Interviewer: The target is a DUF2247 family protein from Saprospiraceae, possibly one domain of a longer chain. The binder is a nanobody, a single antibody domain with three binding loops, CDR1 to CDR3.
Target sequence: MEAWEIDFEWLRIRHFLKDLMDQEKLPDLNNVLLLIGIRELGQAKEEWTKEEKRDLMNVAVCTLLEMEGYYQFHALDEEGWPHFEQLKPFDIKGVKDQEEWLKHKVIHYFKAKVFEDEVSVE
Starting nanobody sequence: QVQLVESGGGLVQAGGSLRLSCAASGRTDSIFLMAWFRQAPGKEREFVAAVGRSGTASYADSVKGRFTISRDNAKNTVFLQMNSLKPEDTAVYYCAALTMNYGPGSVRFRLYWGQGTQVTVSS

Co-folded model of the target and the binder:
Amino acid sequence: MEAWEIDFEWLRIRHFLKDLMDQEKLPDLNNVLLLIGIRELGQAKEEWTKEEKRDLMNVAVCTLLEMEGYYQFHALDEEGWPHFEQLKPFDIKGVKDQEEWLKHKVIHYFKAKVFEDEVSVE
Amino acid sequence: QVQLVESGGGLVQAGGSLRLSCAASGRTDSIFLMAWFRQAPGKEREFVAAVGRSGTASYADSVKGRFTISRDNAKNTVFLQMNSLKPEDTAVYYCAALTMNYGPGSVRFRLYWGQGTQVTVSS
């Protein structure tokens, strides 16, 4: 995927989420991760504590890494939160631009689970 | 089906200004996002600016503070005001429109391109 395609796909996701959530600003990466976590959790709440937001972002990151084969869903706990088992080591220090890496995985997630692109891109 | 027509390109001296326009026609009610891209000879196409339905804009770092994107939803037209132009802004500028439609359990998108308009900035 070329650099302009990545930029455009990232903008598509941010504008889509802004409109879906009826917000005034484009969500940043952390907000996007939080929304992925909420979607994967499947529970509705009006407010999330600071600790719950951190846990939701961890669910999001584990979900993204599961798509790459590093993690696997293990079980839900008593409150319905997913827990993951690490299948193989992932060295975050080997990633020069962790934000850019996460953007690519987020793009993959939306294209796989949320978006349906038409066959011909003109 | 969406058709895009760019206008406003041309030759300008460094430090000057140009205003590009892109008019959309056809099935324009589903246009979700409008954007400008550019491609200089021998270089990859690059993102310049985008604007959503509500007027929220995004810019490439290389043009922030110099370019302004805006959108007239009633006329389905997007504009790019380019100020403080530099020789490195020389490129073919392409308008793009992304349509969005909800389907069962998914969101469907389609990307349309204009033919491009040449911008040349002389030193």
């Amino acid at each position: 995927m070329e650099a302009w395609e990545i930029d455009f796909e990232w903008l598509r996701i941010r504008h889509f989420l802004k409109d879906l959530m009826d917000q005034e600003k484009l969500p940043d990466l952390n907000n996007v991760l939080l929304l992925i976590g909420i979607r994967e959790l499947g529970q509705a709440k009006e407010e999330w504590t600071k600790e719950e937001k951190r846990d939701l972002m961890n669910v999001a990151v584990c979900t993204l890494l599961e798509m790459e084969g590093y993690y696997q869903f293990h079980a839900l706990d008593e409150e319905g939160w997913p827990h993951f088992e690490q299948l193989k080591p992932f060295d975050i220090k080997g990633v020069k631009d962790q934000e850019e890496w996460l953007k690519h995985k987020v793009i993959h997630y939306f294209k796989a689970k949320v978006f349906e692109d038409e066959v011909s891109v003109e | 089906q969406v058709q895009l027509v760019e206008s406003g390109g041309g030759l300008v001296q460094a430090g000057g200004s140009l205003r590009l326009s892109c008019a959309a026609s056809g099935r324009t009610d589903s246009i979700f996002l409008m954007a400008w891209f550019r491609q200089a000879p021998g270089k990859e196409r690059e993102f310049v600016a985008a604007v959503g339905r509500s007027g929220t804009a995004s810019y490439a770092d290389s043009v922030k503070g110099r370019f302004t994107i805006s959108r007239d939803n009633a006329k389905n037209t997007v504009f790019l005001q380019m100020n403080s132009l530099k020789p490195e802004d020389t490129a073919v500028y392409y308008c793009a429109a992304l349509t969005m439609n909800y389907g069962p359990g998914s969101v469907r998108f389609r990307l349309y391109w204009g033919q491009g308009t040449q911008v040349t900035v002389s030193s």
Where on the target does this nanobody sit?

Designer: In the predicted complex it covers a helical face and a strand near the target's C-terminal end. The helical part offers greasy and aromatic residues, Trp4, Phe8, Leu11 and Phe16, with Arg12, His15 and Lys18 among them. The strand brings Phe115 and Glu116, and Glu118 follows in a loop. CDR1 and CDR2 lie over the helical part, while CDR3 reaches both. Residues are numbered straight along each chain, not by an antibody scheme.

Interviewer: How is each variant judged?

Designer: A computational model scores the predicted interfaces, and that is where every change in binding comes from; the structures are computed as well, and nothing is measured. Each variant is compared with the template, meaning the best design so far, which at the outset is the starting nanobody.

Interviewer: Take p.Leu33Ile in CDR1 with p.Gly52Ala in CDR2. Does this variant bind more or less avidly than the template?

Designer: Less avidly, by prediction, so the template stays. Leu33 rests on the target's His15; Ile33 keeps that contact and adds Leu11. Ala52 also settles on His15, where Gly52 makes only slight contact. What disappears is the hydrogen bond from the binder's Ser54 to Lys18. That loss may contribute, but the contacts don't fully explain the result.

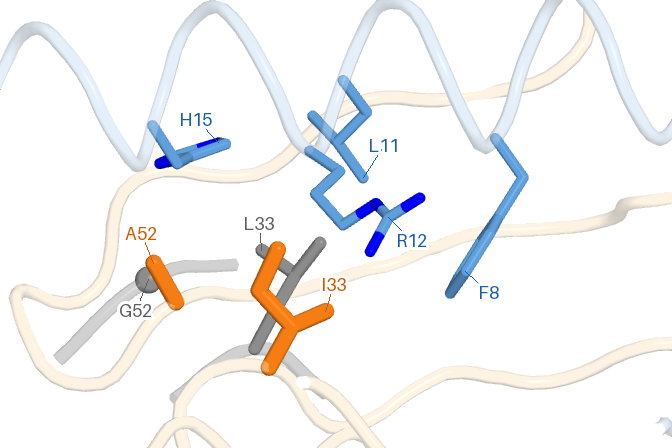
p.Leu33Ile and p.Gly52Ala in close-up, with old side chains gray, new ones orange, and target residues Phe8, Leu11, Arg12 and His15 blue. Only one of the repeated predictions is pictured each time, with dashes for its possible hydrogen bonds; only those that persist from model to model count as bonds in the text.

Interviewer: Tighter or looser after p.Phe32Asn in CDR1 and p.Thr56Gln in CDR2?

Designer: Much looser, according to the model, and the template is unchanged. Phe32 packs against His15 and Phe16 of the target. Asn32 gives that up for a hydrogen bond to Asp19. Gln56 keeps Thr56's contacts with Lys18 and Leu26 but loses the one with His15. A likely reason is that a small polar side chain can't replace an aromatic ring beside His15 and Phe16, though the two substitutions aren't separated.

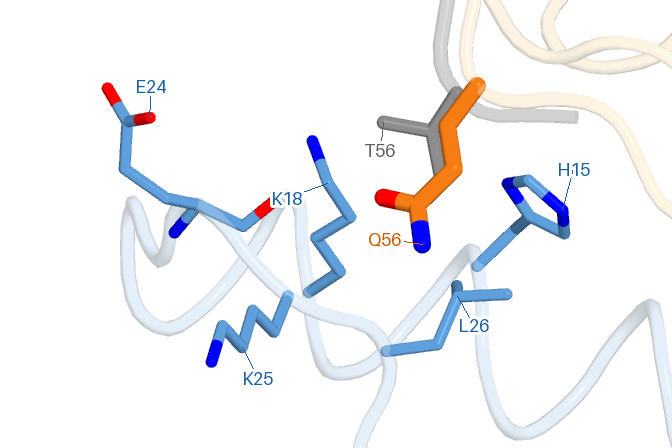
p.Thr56Gln beside target residues His15, Lys18, Glu24, Lys25 and Leu26.

Interviewer: Compare the p.Ser106Val and p.Phe109His variant, both in CDR3, with the template. Which is tighter?

Designer: The template is, in the prediction, and it remains the reference. Val106 swaps Ser106's hydrogen bond to Glu116 for simple packing on it. His109 still touches Arg12 and Phe115, gains a hydrogen bond to Arg12, and keeps the backbone hydrogen bonds to Glu116 and Glu118. Perhaps the smaller, more polar ring suits Phe115 less well than phenylalanine does, but most contacts survive, so the cause stays uncertain.

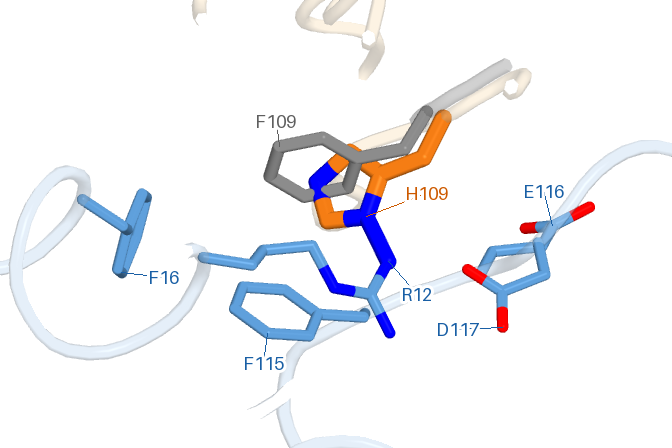
p.Phe109His beside target residues Arg12, Phe16, Phe115, Glu116 and Asp117.

Interviewer: Does combining p.Leu98Tyr with p.Phe109Asp, again in CDR3, leave affinity intact?

Designer: No, predicted affinity drops a long way, and the template stands. Leu98 packs on Phe8 and Arg12, and Phe109 on Arg12 and Phe115. For the variant, the model finds no placement it trusts, so there are no new contacts to read. One plausible factor is charge: Asp109 puts an acid near Glu116 and Glu118.

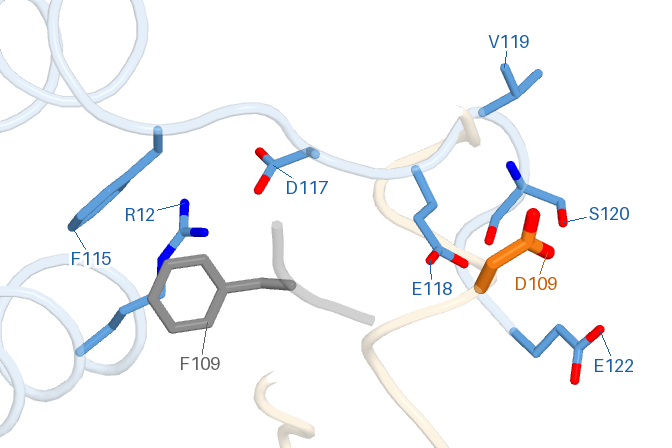
p.Phe109Asp laid onto the template's pose, near target residues Arg12, Phe115, Asp117, Glu118, Val119, Ser120 and Glu122.

Interviewer: Next, p.Tyr102Leu and p.Phe109Arg in CDR3. More avid or less?

Designer: Less avid, the model predicts, so nothing carries forward. Tyr102 only grazes Phe16 and Leu20, and Leu102 has no lasting contact. Arg109 forms a salt bridge with Glu9, yet it sits close to Arg12, loses Phe115, and gives up the backbone hydrogen bonds to Glu116 and Glu118. Met100 and Val107 also come away from Phe16. Repulsion between the two arginines probably offsets some of the gain from the salt bridge.

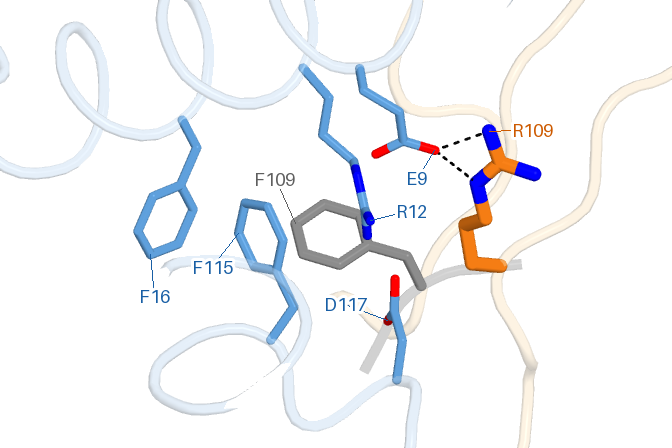
p.Phe109Arg beside target residues Glu9, Arg12, Phe16, Phe115 and Asp117.

Interviewer: And p.Tyr102Arg with p.Phe109His: tighter or looser?

Designer: Looser, on the model's scoring, and the template holds. Arg102 finds no steady partner on the target. His109 again hydrogen-bonds to Arg12 and packs on it, but this time it loses Phe115 and keeps only the backbone hydrogen bond to Glu118. The lost packing on Phe115 may matter, though the pairing hides each substitution's share.

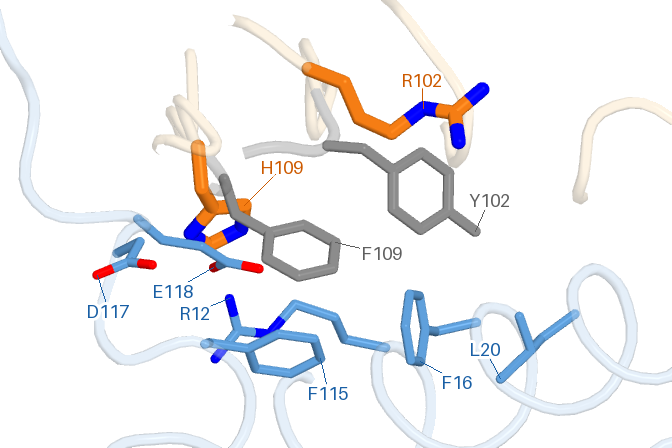
p.Phe109His and p.Tyr102Arg near target residues Arg12, Phe16, Leu20, Phe115, Asp117 and Glu118.

Interviewer: Now p.Phe32His in CDR1 and p.Leu98Trp in CDR3. Which binds more tightly, this variant or the template?

Designer: The variant, by prediction, and it becomes the new template. His32 keeps the packing on His15 and exchanges the packing on Phe16 for a hydrogen bond to that residue's backbone. Trp98 holds the same partners as Leu98, Phe8 and Arg12. Around them, the binder's Leu33 now reaches Leu11 and Arg12, and Ala35 touches Phe8. The broad aromatic surface of tryptophan probably suits this greasy patch, but the two substitutions are only seen together.

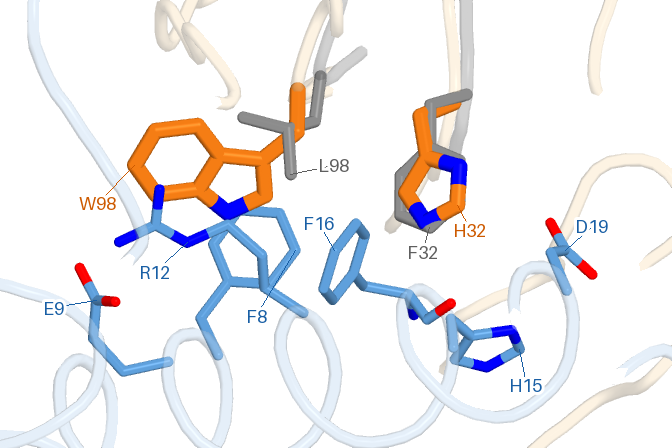
p.Phe32His and p.Leu98Trp near target residues Phe8, Glu9, Arg12, His15, Phe16 and Asp19.

Interviewer: On that new template, does p.Leu33Gln with p.Phe109Met leave affinity intact?

Designer: No, the expected affinity falls sharply, and the template stays. Leu33 now packs on Phe8, Leu11, Arg12 and His15, and Phe109 on Arg12, Phe16 and Phe115. The variant has no dependable predicted pose. Polar glutamine is probably a poor fit for the greasy surroundings of position 33, but that is chemistry speaking, not observed contacts.

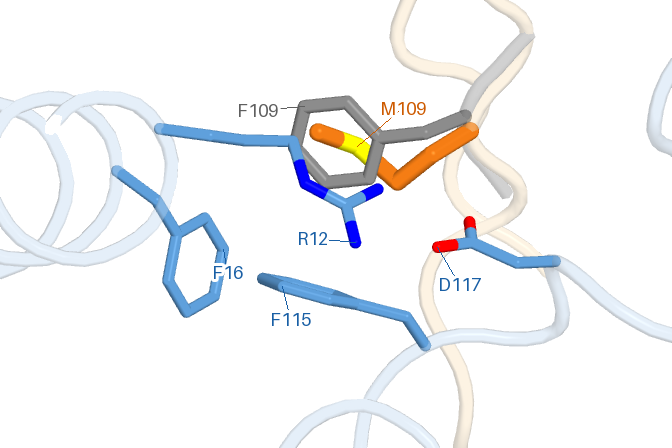
p.Phe109Met beside target residues Arg12, Phe16, Phe115 and Asp117.

Interviewer: What of p.Ser106Gly and p.Phe109Ile, both in CDR3? More or less avid?

Designer: Far less avid, in the model's estimate, so the template is kept. Ser106 makes only slight contact with Val114 and Glu116 here, whereas Phe109 is well packed. Once more the model can't place the variant reliably. Isoleucine is greasy but has no aromatic ring, which may leave Arg12, Phe16 and Phe115 less well covered.

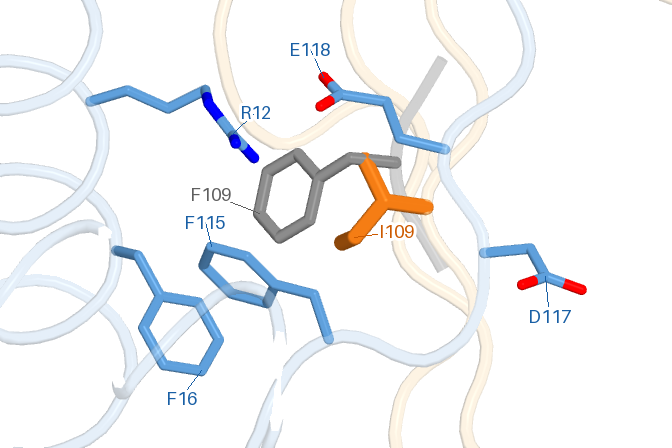
p.Phe109Ile beside target residues Arg12, Phe16, Phe115, Asp117 and Glu118.

Interviewer: Tighter or looser with p.Leu33Val in CDR1 and p.Tyr102Gln in CDR3?

Designer: Looser, as predicted, with no change of template. Val33 keeps only His15 and loses Phe8, Leu11 and Arg12. Gln102 makes no lasting contact. Nearby, His32 trades its hydrogen bond to the Phe16 backbone for one to Asp19, and Ala35 leaves Phe8. Valine is shorter than leucine, which would explain the shrunken contact at position 33.

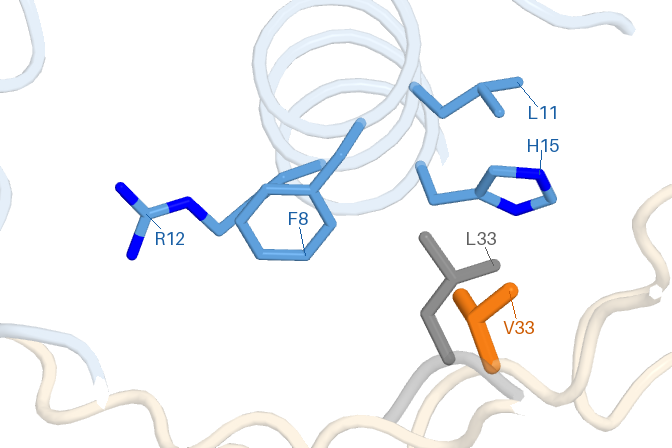
p.Leu33Val beside target residues Phe8, Leu11, Arg12 and His15.

Interviewer: Compare the p.Gly52Lys and p.Val107Leu variant with the template. Which comes out ahead?

Designer: The template, by a wide predicted margin, so it stays. Gly52 lies near His15; Val107 packs on Phe16 and pairs through its backbone with Val114 and Glu116. The variant yields no pose worth reading. Lys52 would add positive charge in a region that already holds the target's Lys18, a possible reason for the drop.

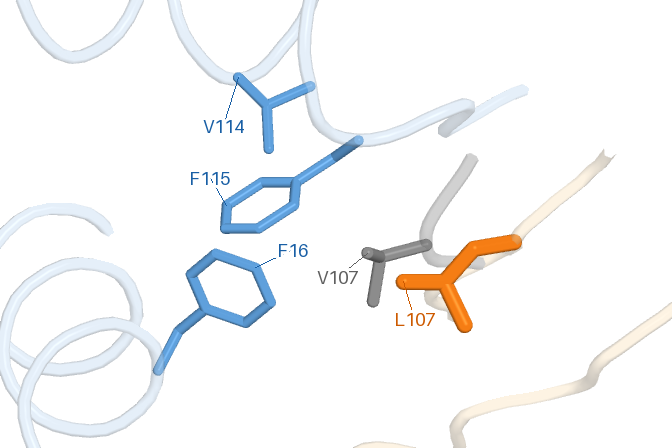
p.Val107Leu beside target residues Phe16, Val114 and Phe115.

Interviewer: Does p.Thr56Tyr in CDR2 with p.Arg108Tyr in CDR3 leave affinity intact?

Designer: Yes, predicted affinity is about the same, and the template is retained. Tyr56 keeps His15, Lys18 and Leu26 and adds Lys25. Tyr108 loses Arg108's salt bridge with Glu118 but packs on both Glu116 and Glu118. Meanwhile the binder's Arg110 forms a salt bridge with Glu118, which may make up for the lost charge.

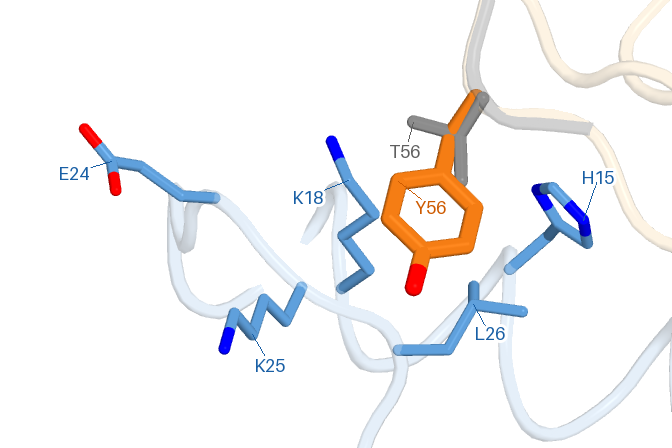
p.Thr56Tyr beside target residues His15, Lys18, Glu24, Lys25 and Leu26.

Interviewer: Then p.Trp98Leu and p.Val107Ile, both in CDR3. More avidly or less?

Designer: Much less avidly, the model says, and the template remains. Leu98 still touches Phe8 and Arg12, but Leu33 loses Leu11 and Arg12, and Ala35 loses Phe8. Ile107 stays on Phe16 while dropping its backbone hydrogen bond to Val114. The smaller side chain at 98 may support its neighbors less well, though Ile107 could share the blame.

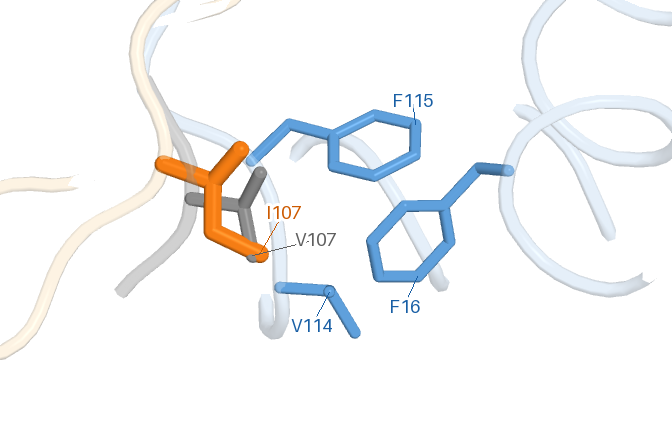
p.Val107Ile beside target residues Phe16, Val114 and Phe115.

Interviewer: Tighter or looser after p.Val107Tyr and p.Phe109Glu?

Designer: Far looser in the prediction, so the template is untouched. Both positions are well packed beforehand, Val107 on Phe16 and Phe109 on Arg12, Phe16 and Phe115. No trustworthy pose emerges for the variant. Glu109 would place negative charge near Glu116 and Glu118, so repulsion is a reasonable suspicion.

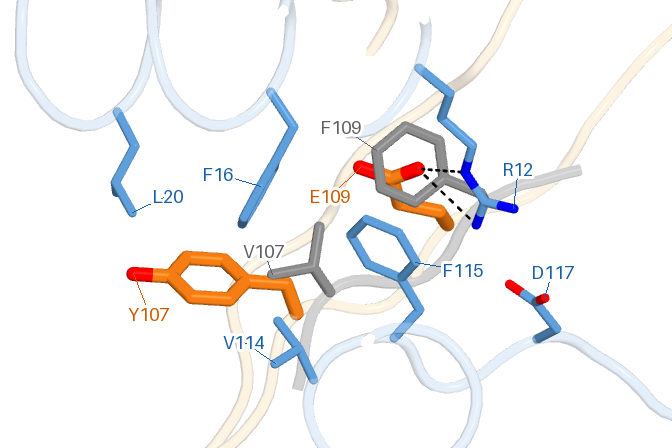
p.Phe109Glu and p.Val107Tyr near target residues Arg12, Phe16, Leu20, Val114, Phe115 and Asp117.

Interviewer: Consider p.Gly52Asp in CDR2 with p.Met100Lys in CDR3. Which binds more tightly, variant or template?

Designer: The variant, according to the model, and it takes over as the template. Asp52 turns a slight contact into a hydrogen bond and packing with His15, plus a salt bridge with Lys18, despite lying near the like-charged Asp19. Lys100 keeps Met100's packing on Phe16. Trp98 adds Glu9, while Leu33 lets go of Arg12. The attraction between Asp52 and Lys18 is the clearest likely reason, but Lys100's share isn't isolated.

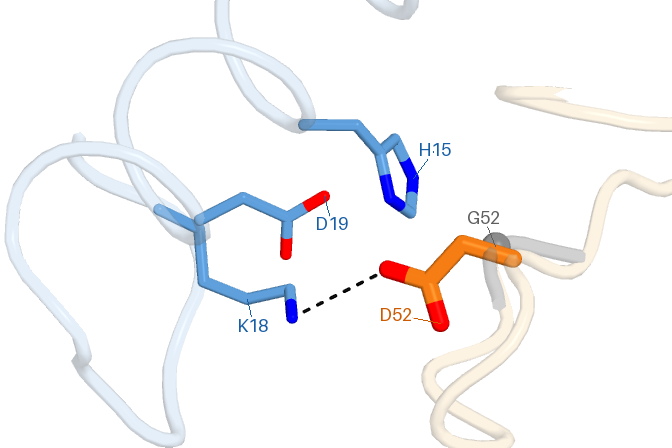
p.Gly52Asp beside target residues His15, Lys18 and Asp19.

Interviewer: Against that template, does p.Ser58Asn in CDR2 with p.Ser106Val in CDR3 change affinity?

Designer: Not noticeably; the two are predicted to be about equal, and the template stays. Asn58 gains packing on Leu11 and a hydrogen bond to His15, where Ser58 has only faint contact. Val106 again gives up the hydrogen bond to Glu116 for packing, and Phe109 adds a backbone hydrogen bond to Glu116. Perhaps these gains and losses cancel.

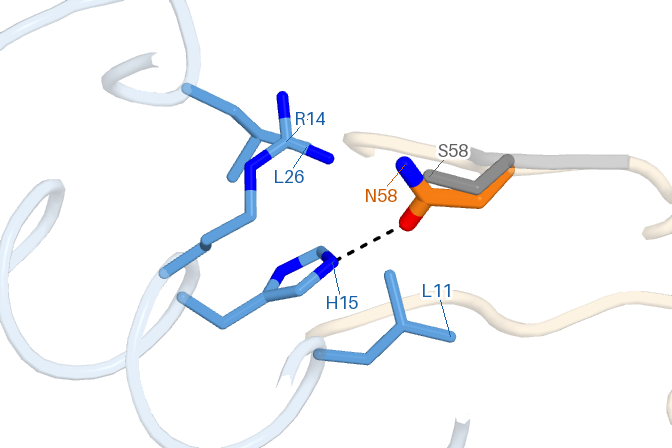
p.Ser58Asn beside target residues Leu11, Arg14, His15 and Leu26.

Interviewer: So which design ends up best?

Designer: The one carrying p.Phe32His, p.Gly52Asp, p.Leu98Trp and p.Met100Lys. It is predicted to bind far better than the starting nanobody, and the model is confident in its interface. Whether it really binds is unknown.
Final nanobody sequence: QVQLVESGGGLVQAGGSLRLSCAASGRTDSIHLMAWFRQAPGKEREFVAAVDRSGTASYADSVKGRFTISRDNAKNTVFLQMNSLKPEDTAVYYCAAWTKNYGPGSVRFRLYWGQGTQVTVSS

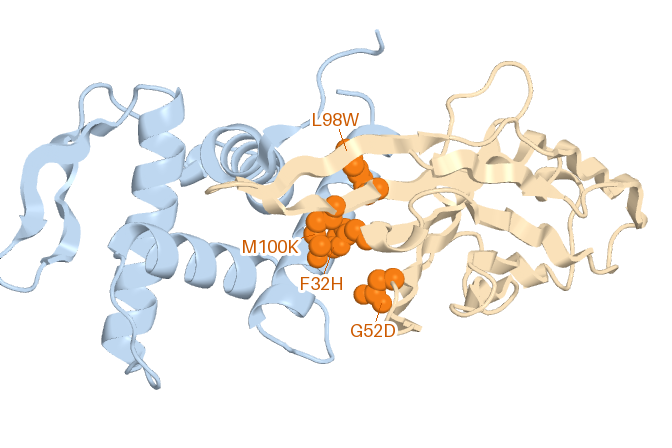
The whole final complex, with the target pale blue, the binder pale orange, and the side chains that differ from the start shown as orange spheres.

Interviewer: What does this target want from a binder?

Designer: The predictions favor a greasy, partly aromatic core with charges matched around it. At 98, tryptophan over Phe8 and Arg12 looks best, since both variants that put something else there, tyrosine or leucine, fall far behind. At 109, keep phenylalanine against Arg12, Phe16 and Phe115: histidine, arginine, aspartate, glutamate, methionine and isoleucine all appear in weaker variants. At 33, leucine is favored over isoleucine, valine and glutamine, and at 107, valine over leucine, isoleucine and tyrosine. Each of those substitutions came with a partner, so the evidence is consistent but not clean.

Interviewer: And around that core?

Designer: At 32, histidine appears in a better variant and asparagine in a much weaker one, so a ring that can also hydrogen-bond seems to suit His15 and Phe16. At 52, an acid facing His15 and Lys18 is favored, while alanine and lysine both sit in weaker variants. Arginines at 108 and 110 match Glu116 and Glu118, though tyrosine at 108 is tolerated alongside Tyr56. Position 106 looks lenient toward valine, at least next to Asn58. Changing Tyr102 to leucine, arginine or glutamine never accompanies a gain. Above all, avoid acids at 109, near the target's own glutamates, and polar or shortened side chains at 33.